The target is an Lrp/AsnC family transcriptional regulator from Streptomyces.

Target sequence: MIRGYTAVIEDSRAGMLQAFIEIRLLGATDSDEIEGIAESIPEIEESHSIAGTSDALLKLRVRDVKHLQQVINAVRRTGKVEGTKTFIIMNTWTRATARAGTP

Starting nanobody, numbered sequentially along the chain: QVKLQESGGGLVQPGGSLRLSCASSVPIRPFNEQGWYRQAPGKQRELVAGIDPNGLIIYADSVKGRFTISRDDAKNTVFLQMNSLTTEDTAVYYCNASYEKKLEQRDYWGQGTQVTVSS

Backbone model:
């Protein structure tokens, strides 16, 4: 059986920072508002609605810590947010999936 | 623990002026940003003006040149001077303060003050 390999390329090259912003929305703000927040902020690459004490997890890419602070402020300035918590991604591991070979 | 109280709202004719005040129960210098937001009936809350402790100020395009945000650290108060008011400025105005520590940010909001511009 012959198996192939898949290369995984990490996006943190060239000094870019990646982070998650965990969001708690104000009061009765509709969860559909999360996508609107993400669309308004180009640095946001993914928007995840989550279950628990918080409402969303946003994944973003920025140049540095100052740029990260600007994005956090942009999220807050939508006026829809009660609070945020930010996690800077220090490293990423991804499971490579071996391709099933042909006999 | 942090309480924000707006005052200065009311009824005013078009072209008139109002000054909003936001008193904080705690010192305002530690906040990352303070600001004013507004919400008209049937509309989403929007930023009007923001100010940080370094004096960096932002305004919504619709209010530039007419509104001025300022702060008085000794009185723990942020102000919004609103000149040349139009009926489109009618909204509930909310004071906001943002505090950040160790990448955790929390926003505090006042109860709002009504501004009505009507002839």
């Amino acid at each position: 059986m012959i198996r192939g390999y898949t290369a995984v390329i990490e996006d943190s090259r060239a000094g870019m920072l990646q982070a998650f912003i965990e969001i708690r929305l104000l009061g009765a703000t509709d969860s559909d508002e999360i996508e609107g927040i993400a669309e308004s902020i180009p640095e946001i690459e993914e928007s995840h609605s989550i279950a628990g004490t918080s409402d969303a997890l946003l994944k973003l890419r920025v140049r540095d810590v100052k740029h990260l602070q600007q994005v956090i402020n942009a999220v807050r300035r939508t006026g829809k947010v009660e609070g945020t918590k930010t996690f800077i991604i220090m490293n990423t591991w991804t499971r490579a999936t071996a391709r099933a070979g042909t006999p | 623990q942090v309480k924000l109280q707006e005052s200065g709202g009311g009824l005013v004719q078009p072209g008139g002026s109002l000054r909003l005040s936001c008193a904080s129960s705690v010192p305002i210098r530690p906040f990352n940003e303070q600001g004013w937001y507004r919400q008209a009936p049937g509309k989403q809350r929007e930023l009007v003006a923001g100010i940080d402790p370094n004096g960096l100020i932002i305004y919504a395009d619709s209010v530039k040149g007419r509104f001025t945000i300022s702060r008085d650290d000794a009185k723990n108060t942020v102000f919004l001077q609103m000149n040349s008011l139009t009926t489109e400025d009618t909204a509930v105005y909310y004071c906001n303060a943002s505090y950040e520590k160790k990448l955790e940010q929390r926003d505090y909001w006042g109860q709002g003050t009504q501004v009505t511009v009507s002839s």

All structures and binding effects described here are predicted by computation rather than measured.

## Mutant 1

Suppose Gln105 to Ser and Asp107 to Asn are introduced into the binder's CDR3 loop. What happens to binding? It is predicted to improve, and this mutant becomes the parent, the design on which further mutations are made.

Ser105 keeps the backbone hydrogen bond with target Thr84 but gives up glutamine's packing on target Arg76. Neutral Asn107 loses the salt bridge to Arg76, though it still rests against that residue and pairs with the backbone of target Glu82. It also gains packing on Glu82 and a hydrogen bond to the backbone of target Val81. An amide can donate a hydrogen bond where a carboxylate cannot, which may help, but either mutation could be responsible.

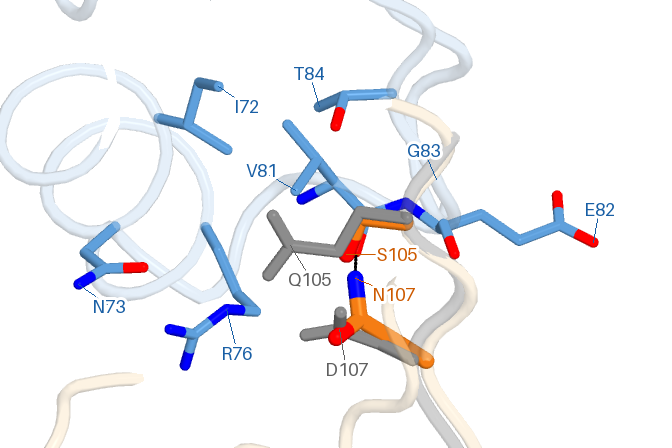
Asp107 to Asn and Gln105 to Ser near target Arg76, Val81, Glu82 and Thr84, with old side chains gray, new ones orange and target residues blue. These views use one predicted model apiece and draw its polar contacts as dashes; the description keeps to bonds found in a majority of the models.

## Mutant 2

Is binding lost with Glu100 to Ile and Ser105 to Tyr in the binder? Yes, predicted binding falls sharply, and the parent stays.

In the parent, Glu100 hydrogen-bonds to target Gln69, which isoleucine's side chain cannot do, and Ser105 pairs with the backbone of target Thr84. The mutant cannot be placed reliably on the target, so its own contacts are unknown.

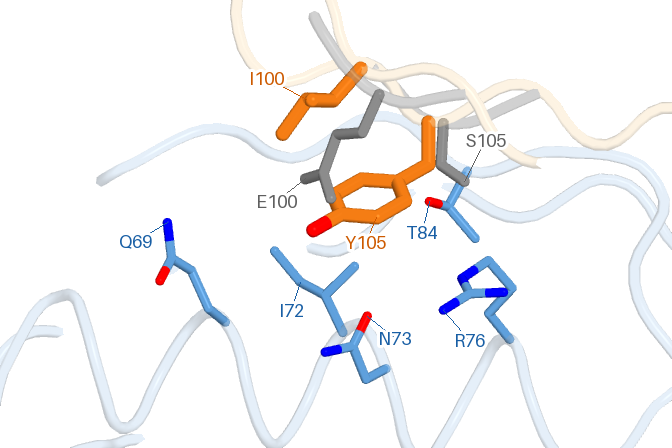
Ser105 to Tyr and Glu100 to Ile near target Gln69, Arg76 and Thr84.

## Mutant 3

Is a binder with Glu100 to Gln and Asn107 to Arg a gain or a loss? A large loss, by prediction, so it is set aside.

No trustworthy complex emerges. Glutamine could in principle keep the hydrogen bond to target Gln69. Arginine, however, brings a long, positive side chain to where Asn107 lies against target Arg76, so crowding or repulsion is plausible.

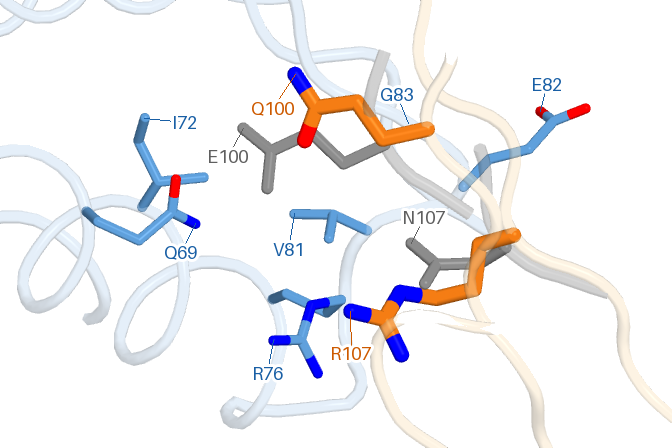
Asn107 to Arg and Glu100 to Gln, laid onto the parent's pose, near target Gln69, Arg76 and Glu82.

## Mutant 4

Suppose the binder receives Glu33 to Met and Arg106 to Lys. How does binding respond? It is expected to weaken greatly, and neither mutation is kept.

The parent's Glu33, in CDR1, forms salt bridges with target Arg76 and Arg77, whereas its Arg106 only grazes target Glu82. The mutant's position is uncertain, but uncharged methionine cannot make those bridges, which may contribute.

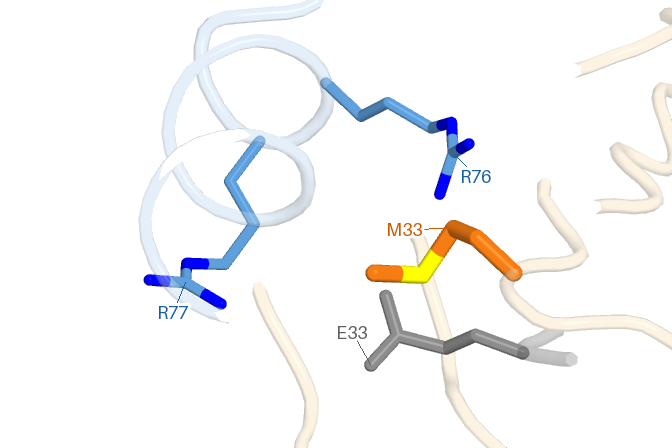
Glu33 to Met beside target Arg76 and Arg77.

## Mutant 5

Does the binder lose affinity with Gln34 to Leu, Ile58 to Lys and Glu100 to Phe? Yes, computed affinity drops steeply, and the parent is retained.

In the parent, Gln34 in CDR1 has no lasting target contact, Ile58 in CDR2 leans on target Arg77, and Glu100 bonds to target Gln69. Lysine might repel Arg77, and phenylalanine cannot make that hydrogen bond, but there is no dependable mutant complex to check against.

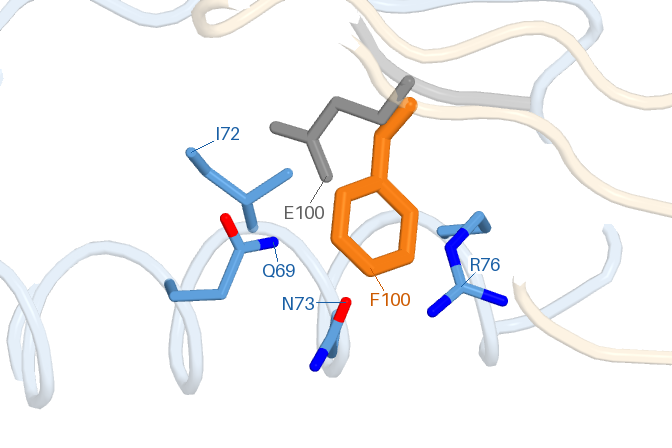
Glu100 to Phe near target Gln69, Ile72, Asn73 and Arg76.

## Mutant 6

Would you call Glu100 to Val with Ser105 to Ala a gain or a loss for the binder? The prediction is a loss, so the parent stands.

Ala105 preserves the backbone bond with target Thr84. Val100 only brushes target Gln69 and Arg76, without glutamate's hydrogen bond to Gln69, and binder Glu33 stops packing on Arg76. A looser hold on this target helix may explain the decline.

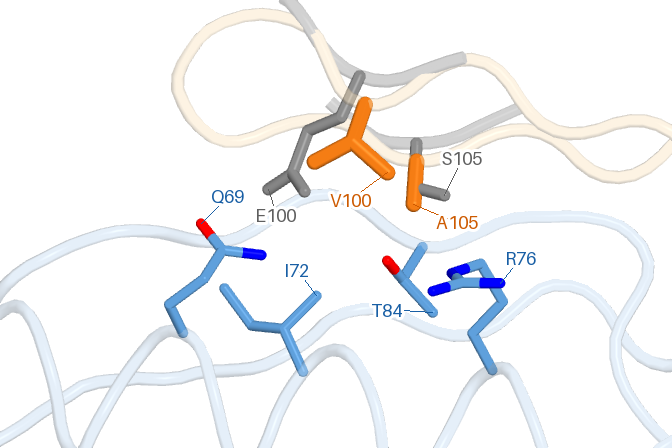
Ser105 to Ala and Glu100 to Val near target Gln69, Arg76 and Thr84.

## Mutant 7

Suppose Ser98 to Ile and Arg106 to Lys enter the binder's CDR3. What follows? Predicted binding becomes much weaker, and both are dropped.

Ile98 lies against target Arg76, as serine does, while Lys106 keeps a faint contact with target Glu82 and adds one with Gly83. Binder Glu33 loses its packing on Arg76. The branched isoleucine may disturb that arginine's surroundings, though these modest changes hardly explain so large a decline.

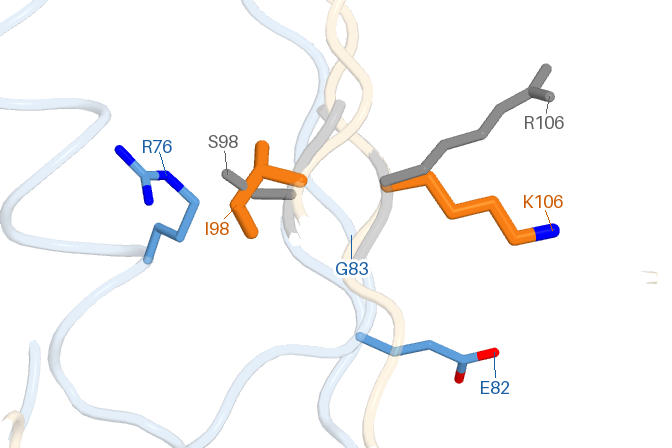
Arg106 to Lys and Ser98 to Ile near target Arg76, Glu82 and Gly83.

## Mutant 8

Is binding lost when the binder carries Glu100 to Leu, Ser105 to Tyr and Asn107 to Phe? Yes, the modelled loss is severe, and the parent is unchanged.

The mutant finds no convincing placement. Leucine and phenylalanine cannot reproduce the parent's side-chain hydrogen bonds to target Gln69 and the Val81 backbone, and the new rings may be hard to fit together near target Arg76.

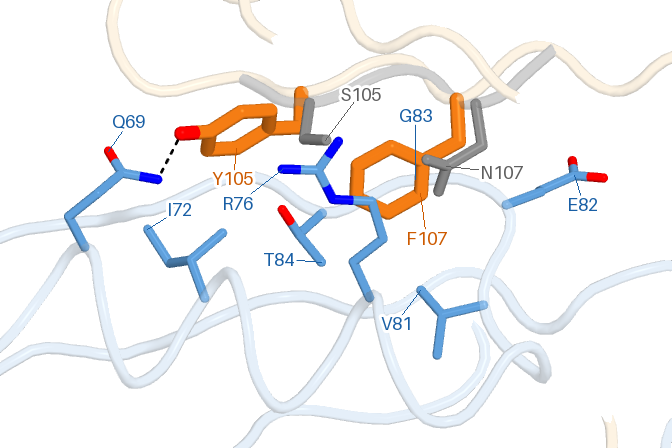
Asn107 to Phe and Ser105 to Tyr near target Arg76, Val81, Glu82 and Thr84.

## Mutant 9

Do Ser105 to Arg and Arg106 to Lys add up to a gain or a loss for the binder? A large predicted loss, so neither carries forward.

The parent's Ser105 pairs with target Thr84, and its Arg106 scarcely reaches target Glu82. The new contacts cannot be read reliably. Arg105 adds positive charge near target Arg76, a possible source of repulsion.

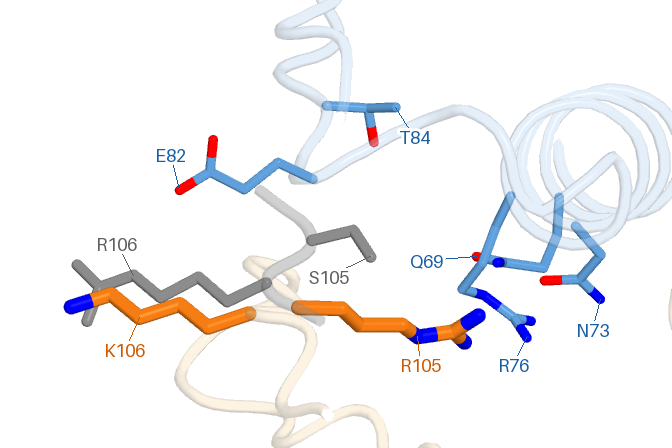
Ser105 to Arg and Arg106 to Lys, laid onto the parent's pose, near target Arg76, Glu82 and Thr84.

## Mutant 10

Suppose the binder takes Ser98 to Asp and Ser105 to Leu. What becomes of binding? It is predicted to weaken markedly, and the parent remains.

In the parent, Ser98 touches target Arg76 and Ser105 bonds to the backbone of target Thr84. Aspartate might seem a natural partner for the arginine, but no reliable complex forms to show a salt bridge or to explain the loss.

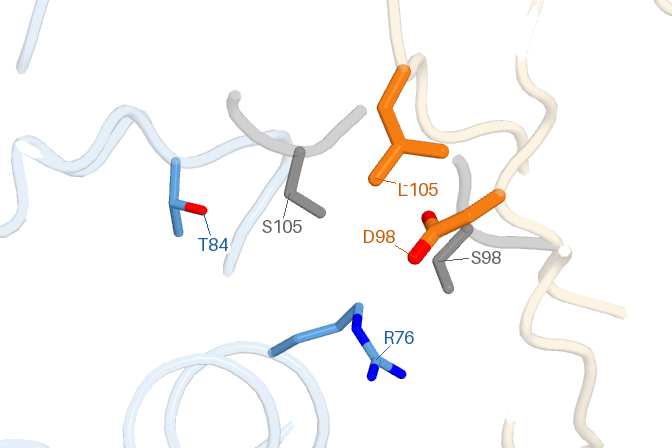
Ser105 to Leu and Ser98 to Asp beside target Arg76 and Thr84.

## Mutant 11

Does binding decline with Ser105 to Tyr and Asn107 to Thr in the binder? Yes, it is computed to decline, and the pair is discarded.

Tyr105 keeps the backbone bond with target Thr84, packs against target Ile72 and Arg76, and hydrogen-bonds to target Gln69. Meanwhile binder Glu100 loses its own bond to Gln69, and binder Glu33 its packing on Arg76. Thr107 bonds to the backbone of target Glu82 in place of Val81. Tyrosine can evidently fit, but the new contacts seem not to repay those displaced.

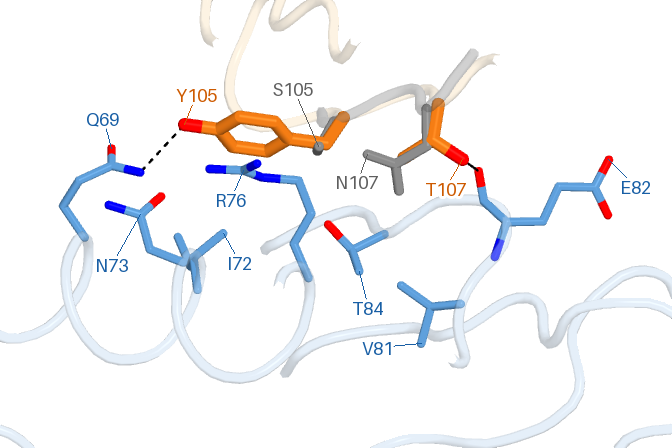
Asn107 to Thr and Ser105 to Tyr near target Gln69, Ile72, Arg76 and Glu82.

## Mutant 12

Is Glu100 to Asn with Ser105 to Tyr a gain or a loss for the binder? A heavy loss is predicted, leaving the parent in place.

The bound arrangement is unresolved. Asparagine is polar but shorter than glutamate, so it may fall short of target Gln69. Tyr105 might also compete for that residue, as it appears to in mutant 11.

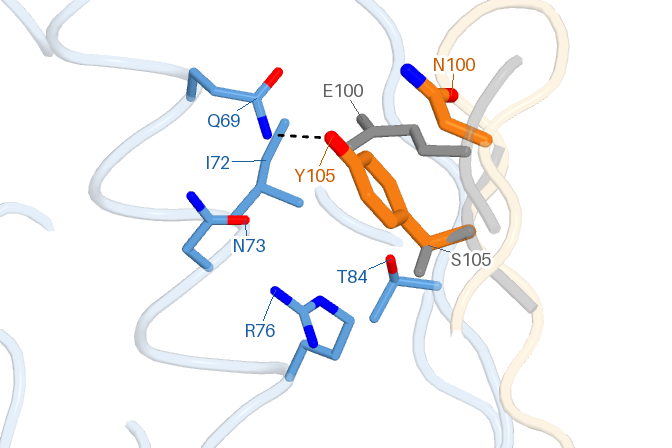
Ser105 to Tyr and Glu100 to Asn near target Gln69, Ile72 and Thr84.

## Mutant 13

Suppose Glu100 to Phe and Ser105 to Thr are made in the binder. How does it fare? Its expected binding is far weaker, and neither is adopted.

Thr105 keeps the backbone pairing with target Thr84 and adds a side-chain hydrogen bond to it, while binder Glu104 gains a salt bridge with target Lys85. Phe100 merely skims target Gln69. Trading a hydrogen bond for a poorly packed ring may outweigh the additions.

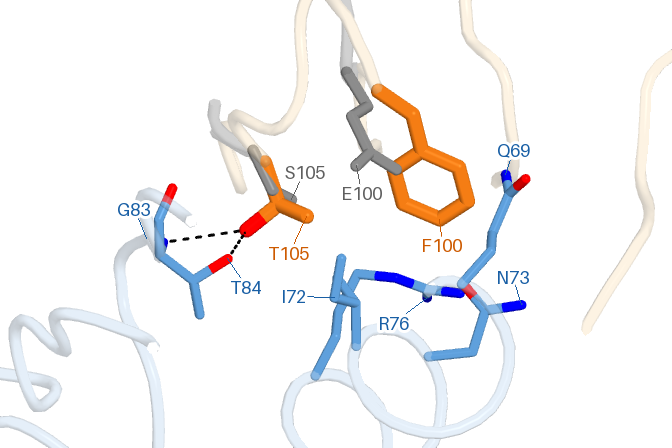
Ser105 to Thr and Glu100 to Phe near target Gln69, Arg76 and Thr84.

## Mutant 14

Is binding lost with Leu103 to Ser and Arg106 to Lys in the binder's CDR3? Yes, by a wide predicted margin, so the parent stays.

Ser103 retains the backbone bond and packing with target Thr86 but loses leucine's contact with target Ile88. Lys106, like arginine, makes only glancing contact. The missing hydrophobic packing is a plausible cause, although every Lys106 mutant so far also fares badly.

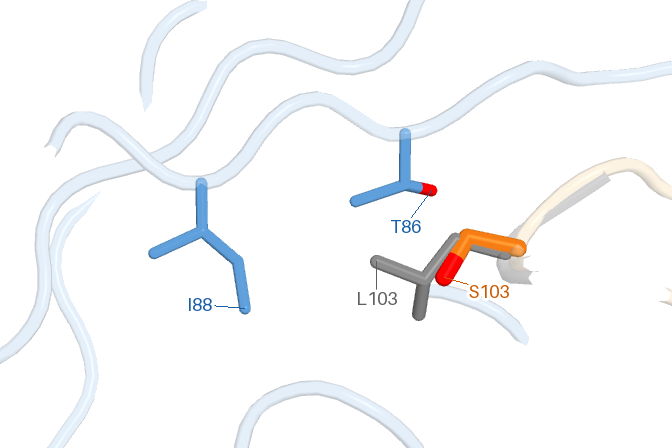
Leu103 to Ser beside target Thr86 and Ile88.

## Mutant 15

Would you expect a gain or a loss from binder mutations Glu33 to Tyr, Ser98 to Gln and Glu100 to Thr? The computed result is a large loss, and none is kept.

The mutant has no well-defined position on the target. Tyrosine cannot replace the salt bridges to target Arg76 and Arg77, glutamine adds bulk beside Arg76, and threonine may be too short to reach target Gln69. Any of these could matter.

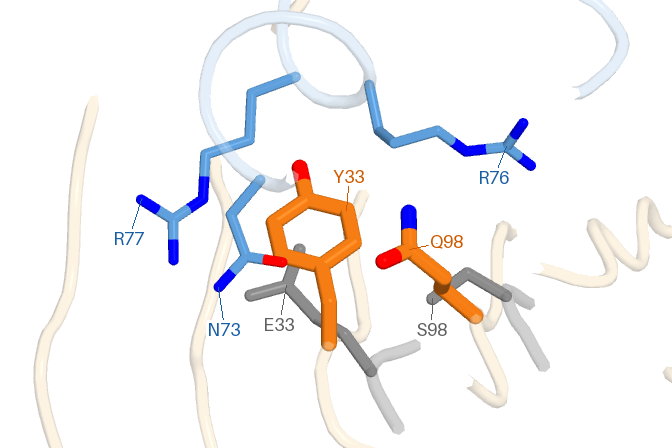
Glu33 to Tyr and Ser98 to Gln near target Asn73, Arg76 and Arg77.

## Mutant 16

Suppose the binder acquires Glu100 to Tyr and Glu104 to Asp. What happens to affinity? It is predicted to fall, and the parent is retained.

Tyr100 loses the hydrogen bond to target Gln69 and only brushes that helix. Where Glu104 makes light contact, Asp104 packs against target Lys85 and bonds to the backbone of target Thr86. Binder Leu103 reaches target Ile72 and rearranges its hydrogen bond with Thr86, while binder Asn107 loses its bond to target Val81. The lost polar contacts may outweigh the new packing.

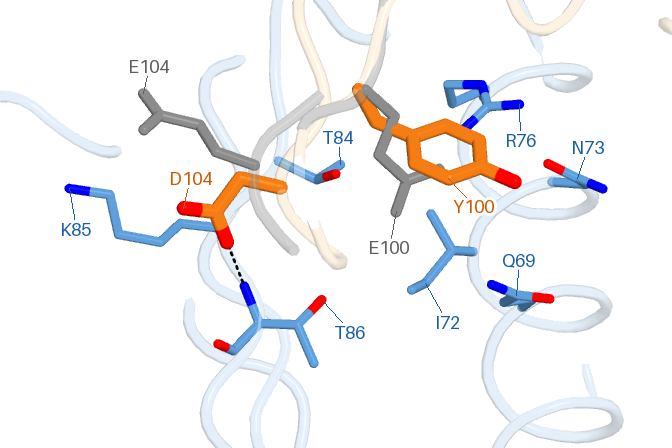
Glu104 to Asp and Glu100 to Tyr near target Gln69, Ile72, Lys85 and Thr86.

## Mutant 17

Does the binder lose affinity with Ser98 to Gly and Ser105 to Arg? Yes, modelled affinity declines greatly, and both are left behind.

The complex is too uncertain to show new contacts. Glycine removes the side chain that meets target Arg76 and may loosen the loop, while Arg105 again puts positive charge near that arginine.

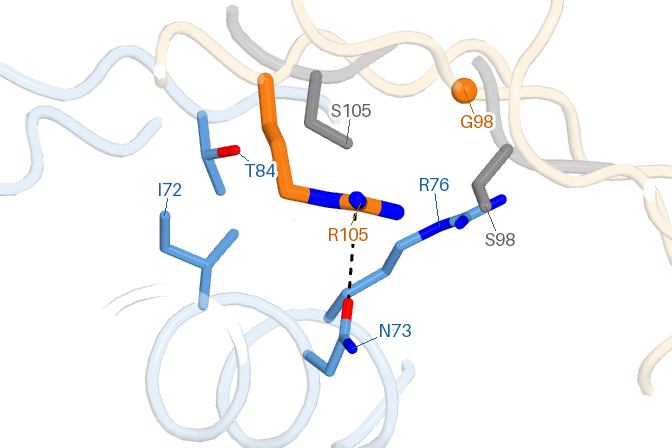
Ser105 to Arg and Ser98 to Gly near target Ile72, Arg76 and Thr84.

## Mutant 18

Is a binder with Gln34 to Asn and Glu100 to Gln a gain or a loss? A predicted gain, and it becomes the new parent.

Gln100 keeps the hydrogen bond to target Gln69, suggesting that reach and polarity matter more here than charge. Binder residue 34 has no persistent target contact before or after, so the contacts do not explain the improvement. Gln100 also appears in mutant 3, which makes Arg107 the likelier problem there.

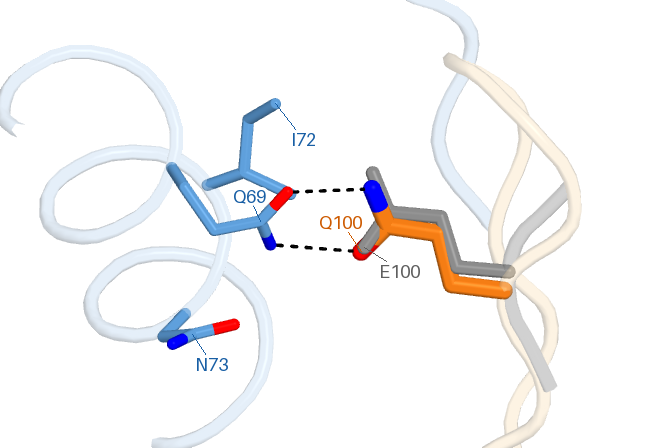
Glu100 to Gln near target Gln69, Ile72 and Asn73.

## Mutant 19

Suppose this parent receives Ser98 to Ala, Lys102 to Gly and Glu104 to Asp, all in CDR3. What happens to binding? It is predicted to improve, and all three are kept.

Ala98 still rests on target Arg76, without serine's hydrogen bond. Binder residue 102 has no stable target contact in either form. Asp104 gives up this parent's salt bridge with target Lys85, keeps the packing, and bonds to the backbone of target Thr86.

Binder Leu103 gains packing on target Ile72 and rearranges its bond with Thr86, as in mutant 16, hinting that Asp104 causes this shift. Binder Asn107 gains a bond to the Arg76 backbone, while binder Ser105 loses one to the backbone of target Thr84. The benefit cannot be assigned to any single mutation.

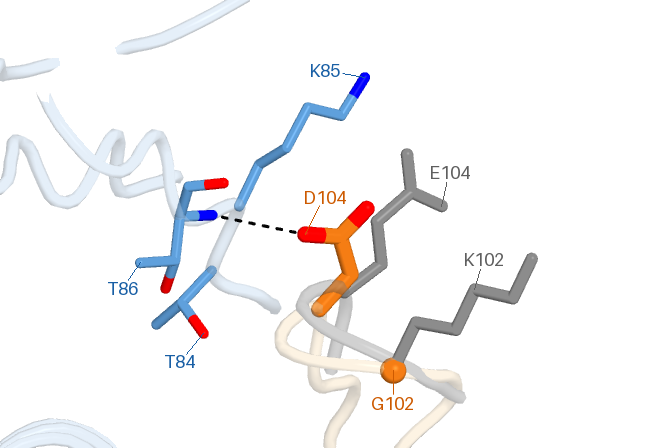
Glu104 to Asp and Lys102 to Gly near target Thr84, Lys85 and Thr86.

## What the predictions favor

Mutant 19 is the best design overall, with a confidently modelled interface and far better predicted binding than the start. It carries Gln34 to Asn, Ser98 to Ala, Glu100 to Gln, Lys102 to Gly, Glu104 to Asp, Gln105 to Ser and Asp107 to Asn.

Final sequence: QVKLQESGGGLVQPGGSLRLSCASSVPIRPFNENGWYRQAPGKQRELVAGIDPNGLIIYADSVKGRFTISRDDAKNTVFLQMNSLTTEDTAVYYCNAAYQKGLDSRNYWGQGTQVTVSS

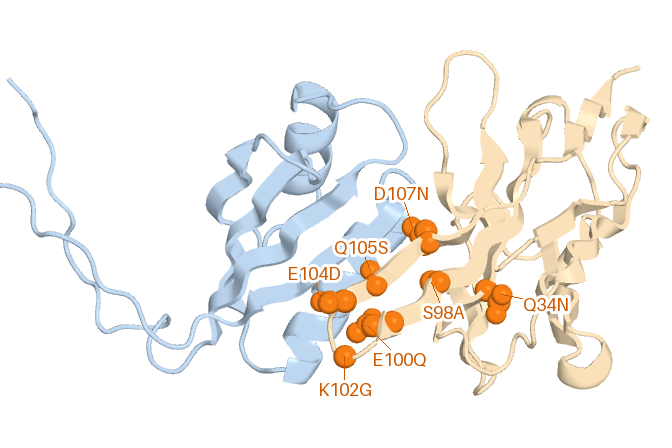
The whole final complex, with the target pale blue, the binder pale orange and side chains that differ from the start as orange spheres.

Because the mutations always come in groups, preferences at single positions are inferences. The predictions favor a CDR3 whose backbone pairs with the target strand at Glu82 and Thr84. Along it, they favor a small serine at binder position 105, a neutral asparagine at 107 that bonds to the target backbone, and a hydrophobic leucine at 103 against target Ile72, Thr86 and Ile88. Aspartate at binder position 104 fits when its companions suit it.

Facing the target helix, they favor an acidic Glu33 for target Arg76 and Arg77, a small alanine or serine at 98, and glutamine or glutamate at 100 to reach target Gln69. The binder's framework aromatics, never varied here, complete the interface: Tyr37 lies on target Arg77 and Gly79, and Trp109 on target Leu26 and Gly79.

The predictions disfavor binders that remove the charge at 33, shrink Leu103, put larger side chains at 98, place arginine or aromatic rings at 105 or 107, or use hydrophobic, aromatic or shorter residues at 100. Lysine at 106 appears only in much poorer mutants, although the retained Arg106 sits near the like charge of target Arg24. Extra contacts seem to offer little when they come at the cost of the hydrogen bond between binder position 100 and target Gln69.